User: Which surface of uracil phosphoribosyltransferase from Clostridia does this nanobody cover?

Target: MKSVTVLQHPLAGNCLRTLRNRDTRVEEFRQAMYKLGVLLAVETTKDLRTEMDTVITPLDVEAKCPYVVDSRILLVPILRAGLGFLDSFLDVLPGARVAHIGISRDHVTLEARPYLDSVPGQPSDFDRVFVLDPMLATGNSSTKALEIIVNKGYAPGQIKLICAVAVKQGINQVHGKFPEVGIVTAVIDPKLNEKAYIVPGLGDAGDRLYLF

Starting nanobody: QVQLQESGGGLVQAGGSLRLSCTTSGFTGPPIAMSWFRQAPGEEREFVGAIVWIIRITYYADSVKGRFTISRDNAKNTFYLQMNSLKTEDTAVYYCAAVEDGSGGSPDGGPYLYWGQGTQVTVSS

Predicted starting complex, target first:
Amino acid sequence: MKSVTVLQHPLAGNCLRTLRNRDTRVEEFRQAMYKLGVLLAVETTKDLRTEMDTVITPLDVEAKCPYVVDSRILLVPILRAGLGFLDSFLDVLPGARVAHIGISRDHVTLEARPYLDSVPGQPSDFDRVFVLDPMLATGNSSTKALEIIVNKGYAPGQIKLICAVAVKQGINQVHGKFPEVGIVTAVIDPKLNEKAYIVPGLGDAGDRLYLF
Amino acid sequence: QVQLQESGGGLVQAGGSLRLSCTTSGFTGPPIAMSWFRQAPGEEREFVGAIVWIIRITYYADSVKGRFTISRDNAKNTFYLQMNSLKTEDTAVYYCAAVEDGSGGSPDGGPYLYWGQGTQVTVSS
């Protein structure tokens, strides 16, 4: 069903304050995005299935340990801004595989178009797919990325879309086409402006991560 | 005006090799990614491979991995697709594509993607 989880951790507030501040320099912006990514990764992974293993402790006794098989998790950062979460998710899920989607605007048609798609064509290799896209504004690029993934045979119900900032319009667009895709966001902002920027937002996440 | 021009297409026997070139001009700086796509008659445009500067990765579609190699010559603003061990299934119009660095389309989908006009590759049996 249509699932939207808003992160309720107080430290997300610290991260968002730094990200929103127009005077934040690129190093501090990257650090805040990384920290927010860790909080989002913890929230996103709460419902992962576990398997059982038995280990021997330093006391020479067996302990039964549930664990996650993270090699069956696919992380899909949407370039460029999705790279801001990637290291956080890999720190939490060190065995996860990574595929990249690059989305840009076709200069003639103005439609969202992939310029890079490394998503594996073997969906049975994965239990879950986490799409990393910090800004869910109009939903056009996120929806295109989800189309690419679903068209390769991934079930929408195994996908979560992970955002720093979303607006209702973008959420509604994603869920209008893919109601089973879970959305996890740190905050929902009230609107887009006439240029399709999220307001109050944080500007362009890709530019703030990768430009001086 | 941004322009991409492919060259090097032609007729080649199966098992043979061909090298495509893509020359770029009109960008305000180097493009952040270059990709090759192909389109056979009656089919949709298919991703072949890409070089993406920001992640320092060259990636290939499974259908061409091990046979095709992307390279670049920064001095000439030229990108290459070396195609080896060609199969009849590789017959298509090959397009290069480039992604402009900058803020031009950032709120609605990021930077612009530009296409070349395409070059025909025909692999005969």

Reply: It covers mainly the target's strands around Arg105 and Tyr115, the His107 loop, and neighbors including Arg80 and Tyr197. Numbering is sequential along each chain, with no antibody scheme. Every structure and outcome here comes from computation rather than experiment.

User: What about binder Pro30 to Arg and Tyr112 to Leu? Pro30, in CDR1, has no stable contact; Tyr112, in CDR3, lies against target Arg105 and His107.

Reply: The mutant comes out ahead in the prediction and becomes the baseline. Leucine keeps both contacts, arginine grazes target Leu211, and binder Asp108 gains a hydrogen bond to target Thr138. The ring seems dispensable, though either replacement could explain the gain.

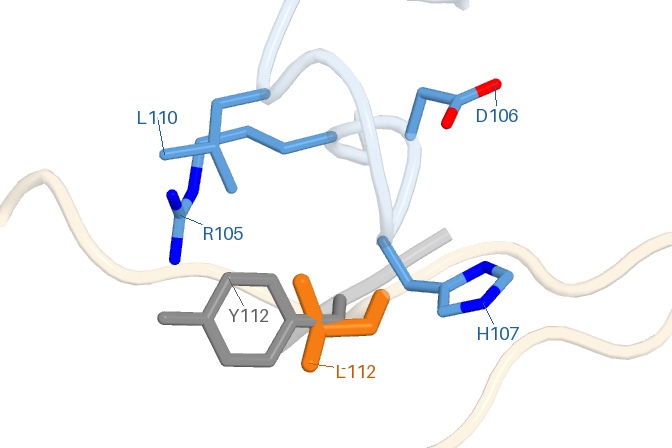
Tyr112 to Leu, with the old side chain gray, the new orange, and target residues including Arg105 and His107 blue. Throughout, dashed lines are the polar contacts of just the one model drawn; only those that persist from model to model count as bonds in the text.

User: And Ser35 to Phe in CDR1, with Tyr114 to Asn in CDR3? The serine brushes target Tyr115; the tyrosine rests on target His107.

Reply: This one comes out behind. Both new residues meet the same partners, but binder Tyr59 loses target Asp117 and Ser118. Phenylalanine's bulk may shift the interface, or asparagine may cover the histidine less well.

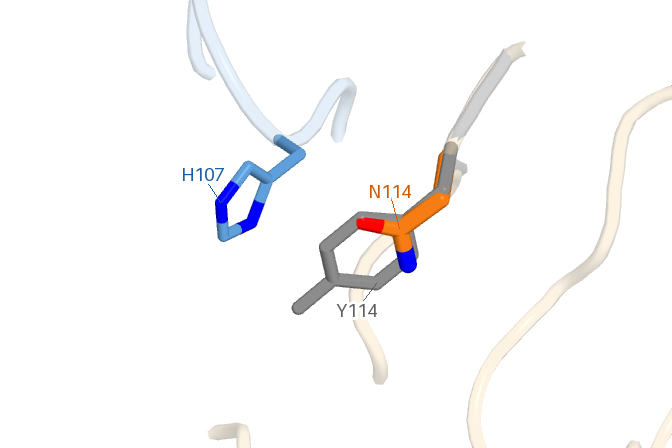
Tyr114 to Asn beside target His107, with the old binder overlaid on the new pose.

User: In CDR3, Val99 touches target Tyr115, while Pro111 touches target Ser104 and pairs backbones with Arg105. What about Val99 to Gly and Pro111 to Ala?

Reply: The prediction puts that far behind. The backbone hydrogen bond survives, but glycine hardly reaches the target, probably leaving a gap where valine provides hydrophobic contact.

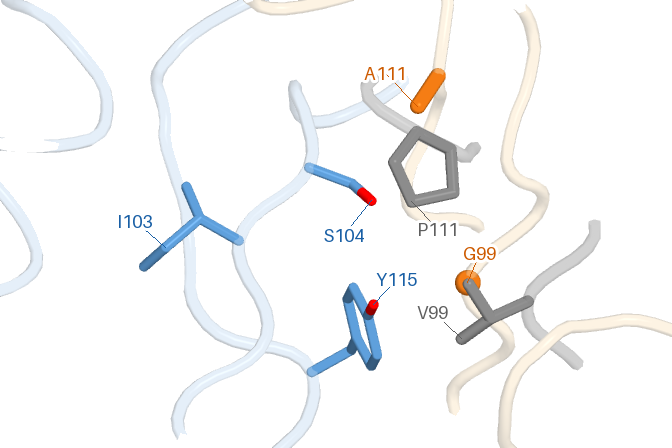
Pro111 to Ala and Val99 to Gly near target Ser104 and Tyr115.

User: How about Gly104 to Lys, Ser106 to Phe and Tyr114 to Gln, all in CDR3? Only the tyrosine has a steady partner, target His107.

Reply: They come out behind. Lysine finds no partner, phenylalanine meets target Arg105, and glutamine keeps target His107, which binder Leu112 loses. Poorer packing around that histidine may be the cost.

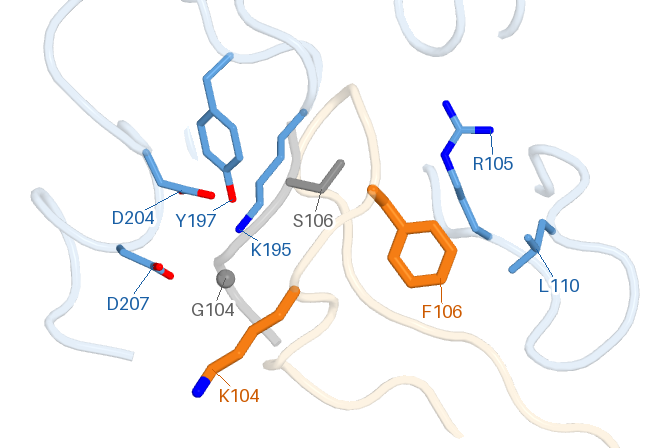
Ser106 to Phe and Gly104 to Lys, with target Arg105 and Tyr197.

User: In CDR2, what about Val52 to Tyr and Ile55 to Gln? Valine contacts target Leu116; isoleucine contacts target Leu79, Leu83 and His100.

Reply: The result is about level, so the baseline stays. Glutamine loses its hold, while tyrosine touches target Leu79 and hydrogen-bonds to target Tyr115. Gains and losses plausibly cancel.

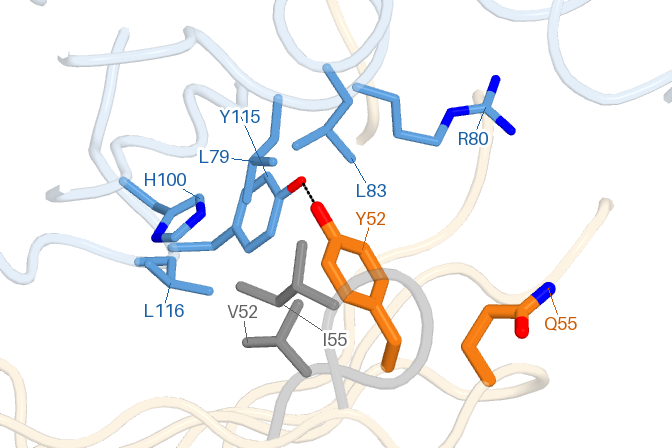
Val52 to Tyr and Ile55 to Gln among target Leu79, Leu83, Tyr115 and Leu116.

User: Consider Ser106 to Tyr and Leu113 to Gln. The serine lacks steady contacts; the CDR3 leucine touches target Ser104 and pairs backbones with Arg105 and His107.

Reply: This mutant falls far behind in the prediction. It has no reliable placement on the target, so contacts cannot explain the loss.

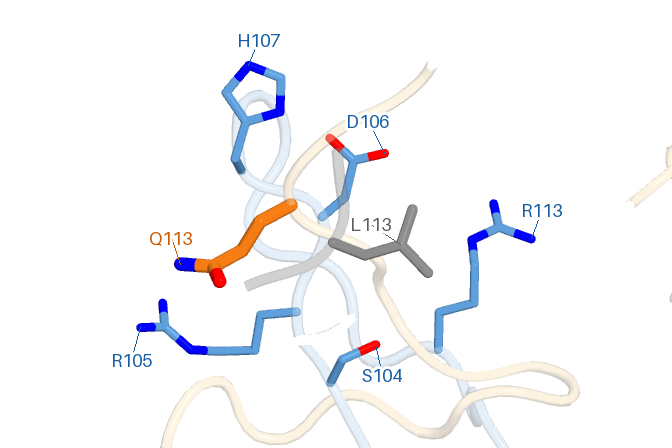
Leu113 to Gln, overlaid on the earlier design's pose, near target Ser104, Arg105 and His107.

User: What of Val52 to Phe and, in CDR3, Pro107 to Ile? The originals sit against target Leu116 and Tyr197, respectively.

Reply: Together they come out far behind. Phenylalanine reaches target Arg80, but isoleucine makes no lasting contact. Since another aromatic is tolerated at 52, losing proline's rigid fit against the tyrosine is the likelier cause.

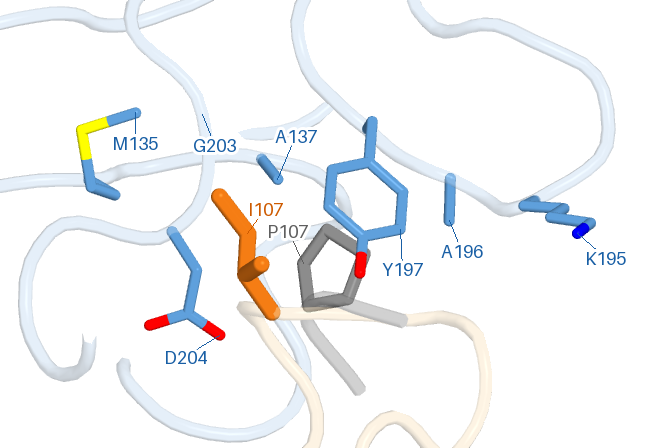
Pro107 to Ile near target Ala196 and Tyr197.

User: And Arg30 to Tyr, Asp108 to Thr and Leu113 to Asp? Arginine grazes target Leu211, the CDR3 aspartate hydrogen-bonds to target Thr138 and Asn140, and leucine lies along target Ser104.

Reply: The trio lands far behind. Tyrosine skims target Phe212, and threonine trades those hydrogen bonds for contact with target Ala196. The new aspartate keeps the backbone pairing and bonds to target Ser104, but sits near target Asp106. Charge repulsion and lost bonds may both contribute.

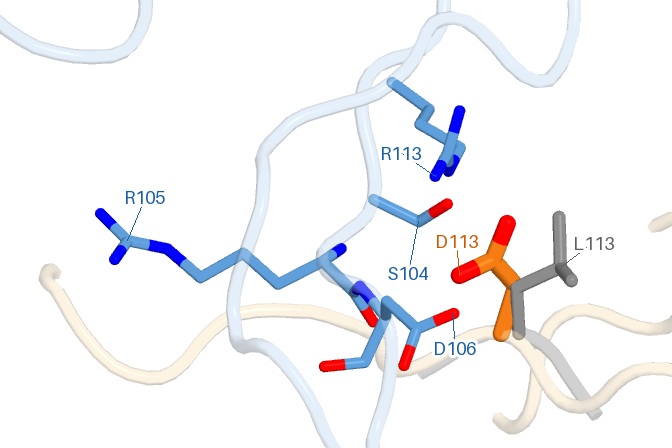
Leu113 to Asp beside target Ser104 and Asp106.

User: Binder Asp101, in CDR3, forms a salt bridge with target Arg80 near Asp207; Leu112 covers target Arg105 and His107. What about Asp101 to Glu and Leu112 to Asp?

Reply: The prediction is essentially unchanged, and neither is kept. Glutamate preserves the bridge, while the new aspartate only brushes target Arg105. An added hydrogen bond from binder Tyr114 to target His107 may compensate.

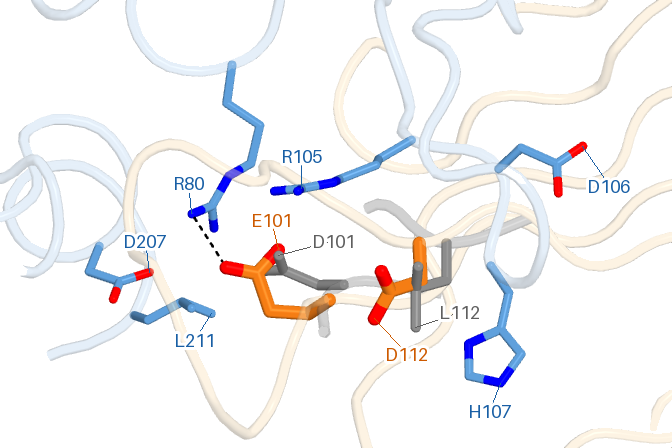
Asp101 to Glu and Leu112 to Asp, with target Arg80, Arg105 and Asp207.

User: How do Trp53 to Leu and Pro111 to Asp fare? The CDR2 tryptophan has no regular partner; proline meets target Ser104 and Arg105.

Reply: They come out ahead, forming the new baseline. Aspartate retains the backbone bond, and leucine stays unengaged. Binder Phe37, Phe47 and Ala50 gain contacts with target Tyr115, Asp117 and Leu116, respectively, while some others disappear. That resettling may explain the gain, but neither replacement can be credited alone.

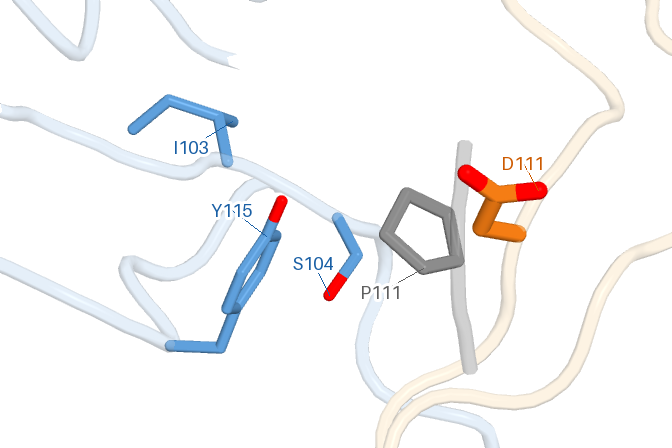
Pro111 to Asp near target Ser104 and Tyr115.

User: What about Leu112 to Ile and Leu113 to Ile? Both meet target Arg105 and His107, the first by packing, the second through its backbone.

Reply: This pair comes out far behind. Binder Ile112 loses target Arg105, although Ile113 keeps the backbone pairing and touches target Ser104 and Tyr115. Isoleucine branches right next to the backbone, which may fit this stretch poorly.

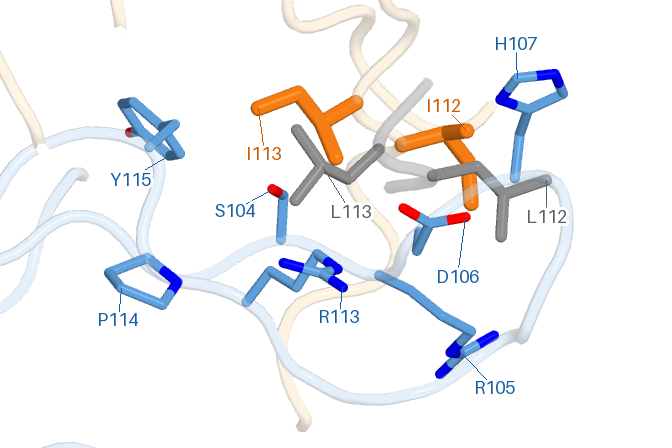
Leu113 to Ile and Leu112 to Ile along target Ser104, Arg105 and His107.

User: And Val52 to Ile with Tyr59 to Phe, in CDR2? Valine now only skims target Leu79, Tyr115 and Leu116; tyrosine rests on target His100 and Leu116.

Reply: It is roughly a tie, leaving the baseline in place. Isoleucine settles against target Leu79 and Leu116, and phenylalanine keeps both of tyrosine's partners, suggesting the hydroxyl matters little.

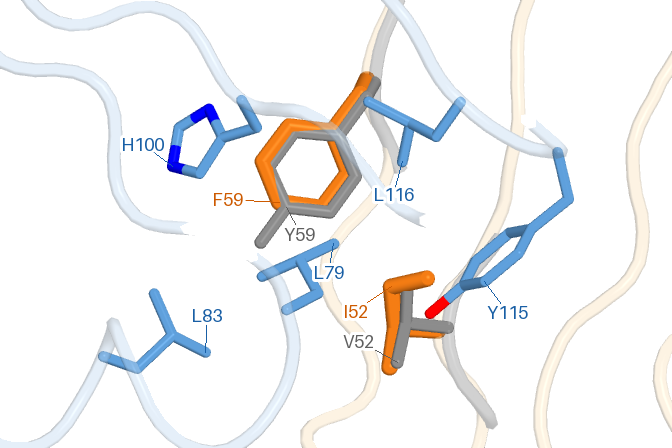
Tyr59 to Phe and Val52 to Ile near target Leu79, His100 and Leu116.

User: What about Tyr59 to Asn at that same patch, plus Gly105 to Ser? The CDR3 glycine's backbone hydrogen-bonds to target Tyr197.

Reply: In the prediction, this comes out behind. Serine keeps that bond, and asparagine touches target Leu116 while hydrogen-bonding to His100 and Ser118. Those polar bonds may not repay the loss of a broad aromatic surface.

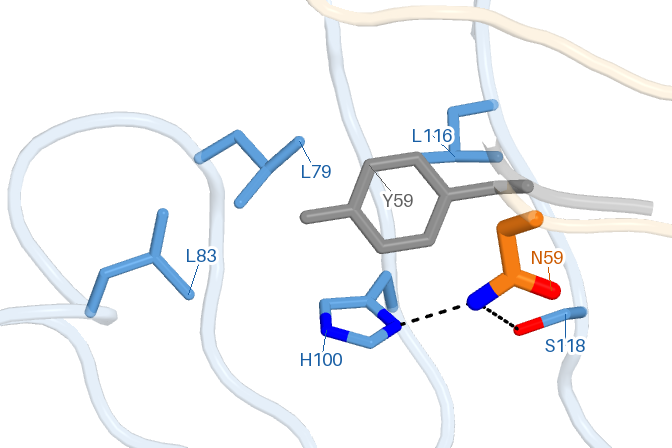
Tyr59 to Asn among target His100, Leu116 and Ser118.

User: Consider Ala50 to Ile and Leu112 to Thr. The CDR2 alanine touches target Leu116; leucine spans target Arg105 and His107.

Reply: The mutant ends up far behind. Isoleucine meets target Tyr115, whose backbone loses its bond to binder Ser35, suggesting crowding. Threonine keeps only target His107. Like isoleucine at 112, and unlike the tolerated aspartate, it branches beside the backbone, which may also hurt.

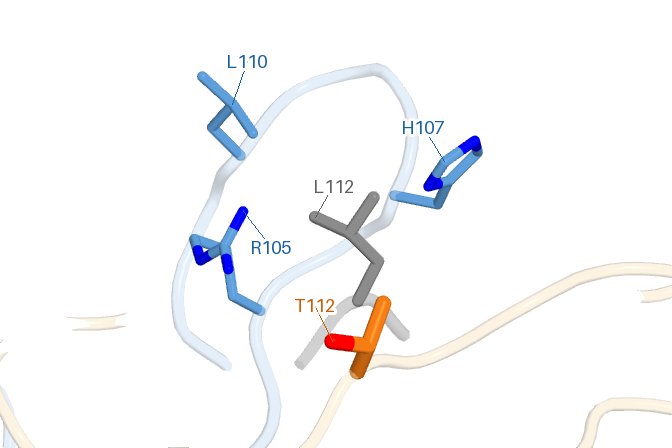
Leu112 to Thr beside target Arg105 and His107.

User: What about Met34 to Leu, Ile57 to Ser and Ser103 to Glu, one in each CDR? None of the originals consistently touches the target.

Reply: These come out ahead, and all three enter the baseline. The new residues make no steady contacts either, so the interface does not explain the gain.

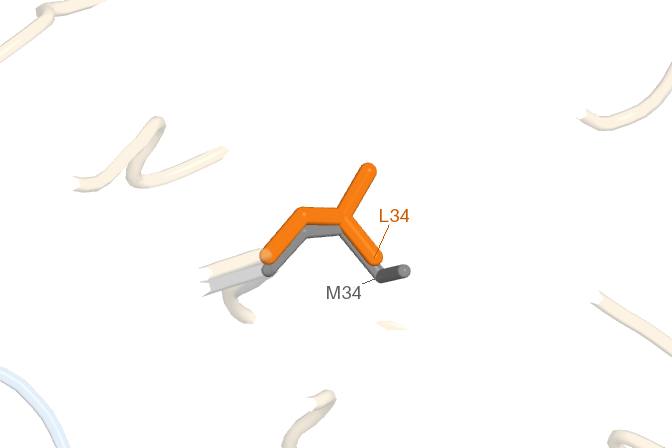
Met34 to Leu, with no target residue close enough to draw.

User: And Ser35 to Phe, Ala50 to Trp and Tyr114 to Asp? Serine bonds to target Tyr115's backbone, alanine meets target Leu116, and tyrosine meets target His107.

Reply: The prediction leaves this far behind, without a dependable pose. Crowding by two large rings is plausible, as is poorer histidine packing, but there are no contacts to check.

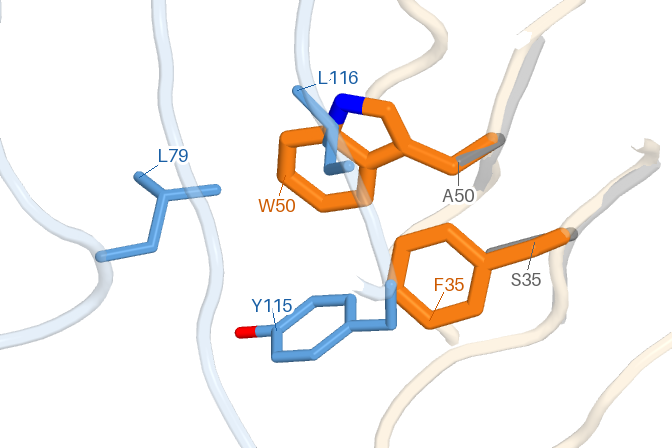
Ala50 to Trp and Ser35 to Phe, overlaid on the earlier design's pose, near target Tyr115 and Leu116.

User: How about Val99 to Leu and Asp111 to Gln? Valine touches target Ser104 and Tyr115; aspartate pairs backbones with target Arg105.

Reply: They come out behind. Leucine keeps both partners, but glutamine loses the backbone bond and merely grazes target Arg80, Ser104 and Arg105. That lost bond may be responsible, though leucine's size could matter too.

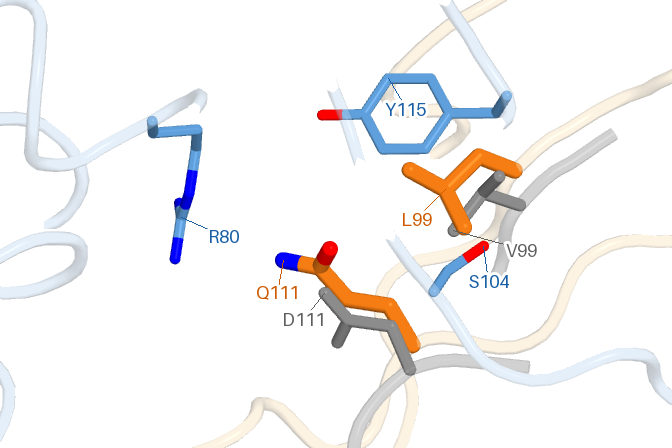
Val99 to Leu and Asp111 to Gln near target Arg80, Ser104 and Tyr115.

User: Which design is best overall?

Reply: The baseline carrying Pro30 to Arg, Met34 to Leu, Trp53 to Leu, Ile57 to Ser, Ser103 to Glu, Pro111 to Asp and Tyr112 to Leu. It comes out far ahead of the start in the prediction, with a confidently modelled interface.

Final nanobody: QVQLQESGGGLVQAGGSLRLSCTTSGFTGRPIALSWFRQAPGEEREFVGAIVLIIRSTYYADSVKGRFTISRDNAKNTFYLQMNSLKTEDTAVYYCAAVEDGEGGSPDGGDLLYWGQGTQVTVSS

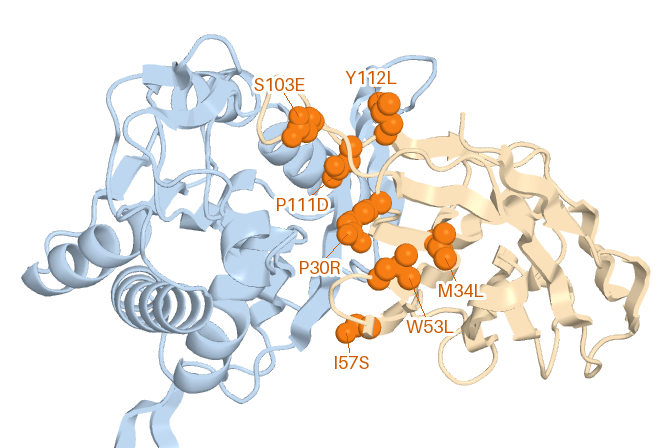
The final complex, with the target pale blue, the binder pale orange and the changed side chains as orange spheres.

User: What does this target want from a binder?

Reply: The predictions favor a CDR3 whose backbone at 111 and 113 pairs with target Arg105 and His107, carrying Asp111, Leu112, Leu113 and Tyr114. They also favor binder Pro107 against target Tyr197, and binder Asp108 bonded to target Thr138. Around target Tyr115 and Leu116, they favor small binder residues at 35 and 50, valine at 99, framework phenylalanines at 37 and 47, and an aromatic ring at 59.

Because the replacements come in groups, each preference is an inference. The predictions argue against bulk at binder positions 35 and 50, glycine at 99, branching beside the backbone at 112 and 113, and amide or acidic side chains at 113 and 114.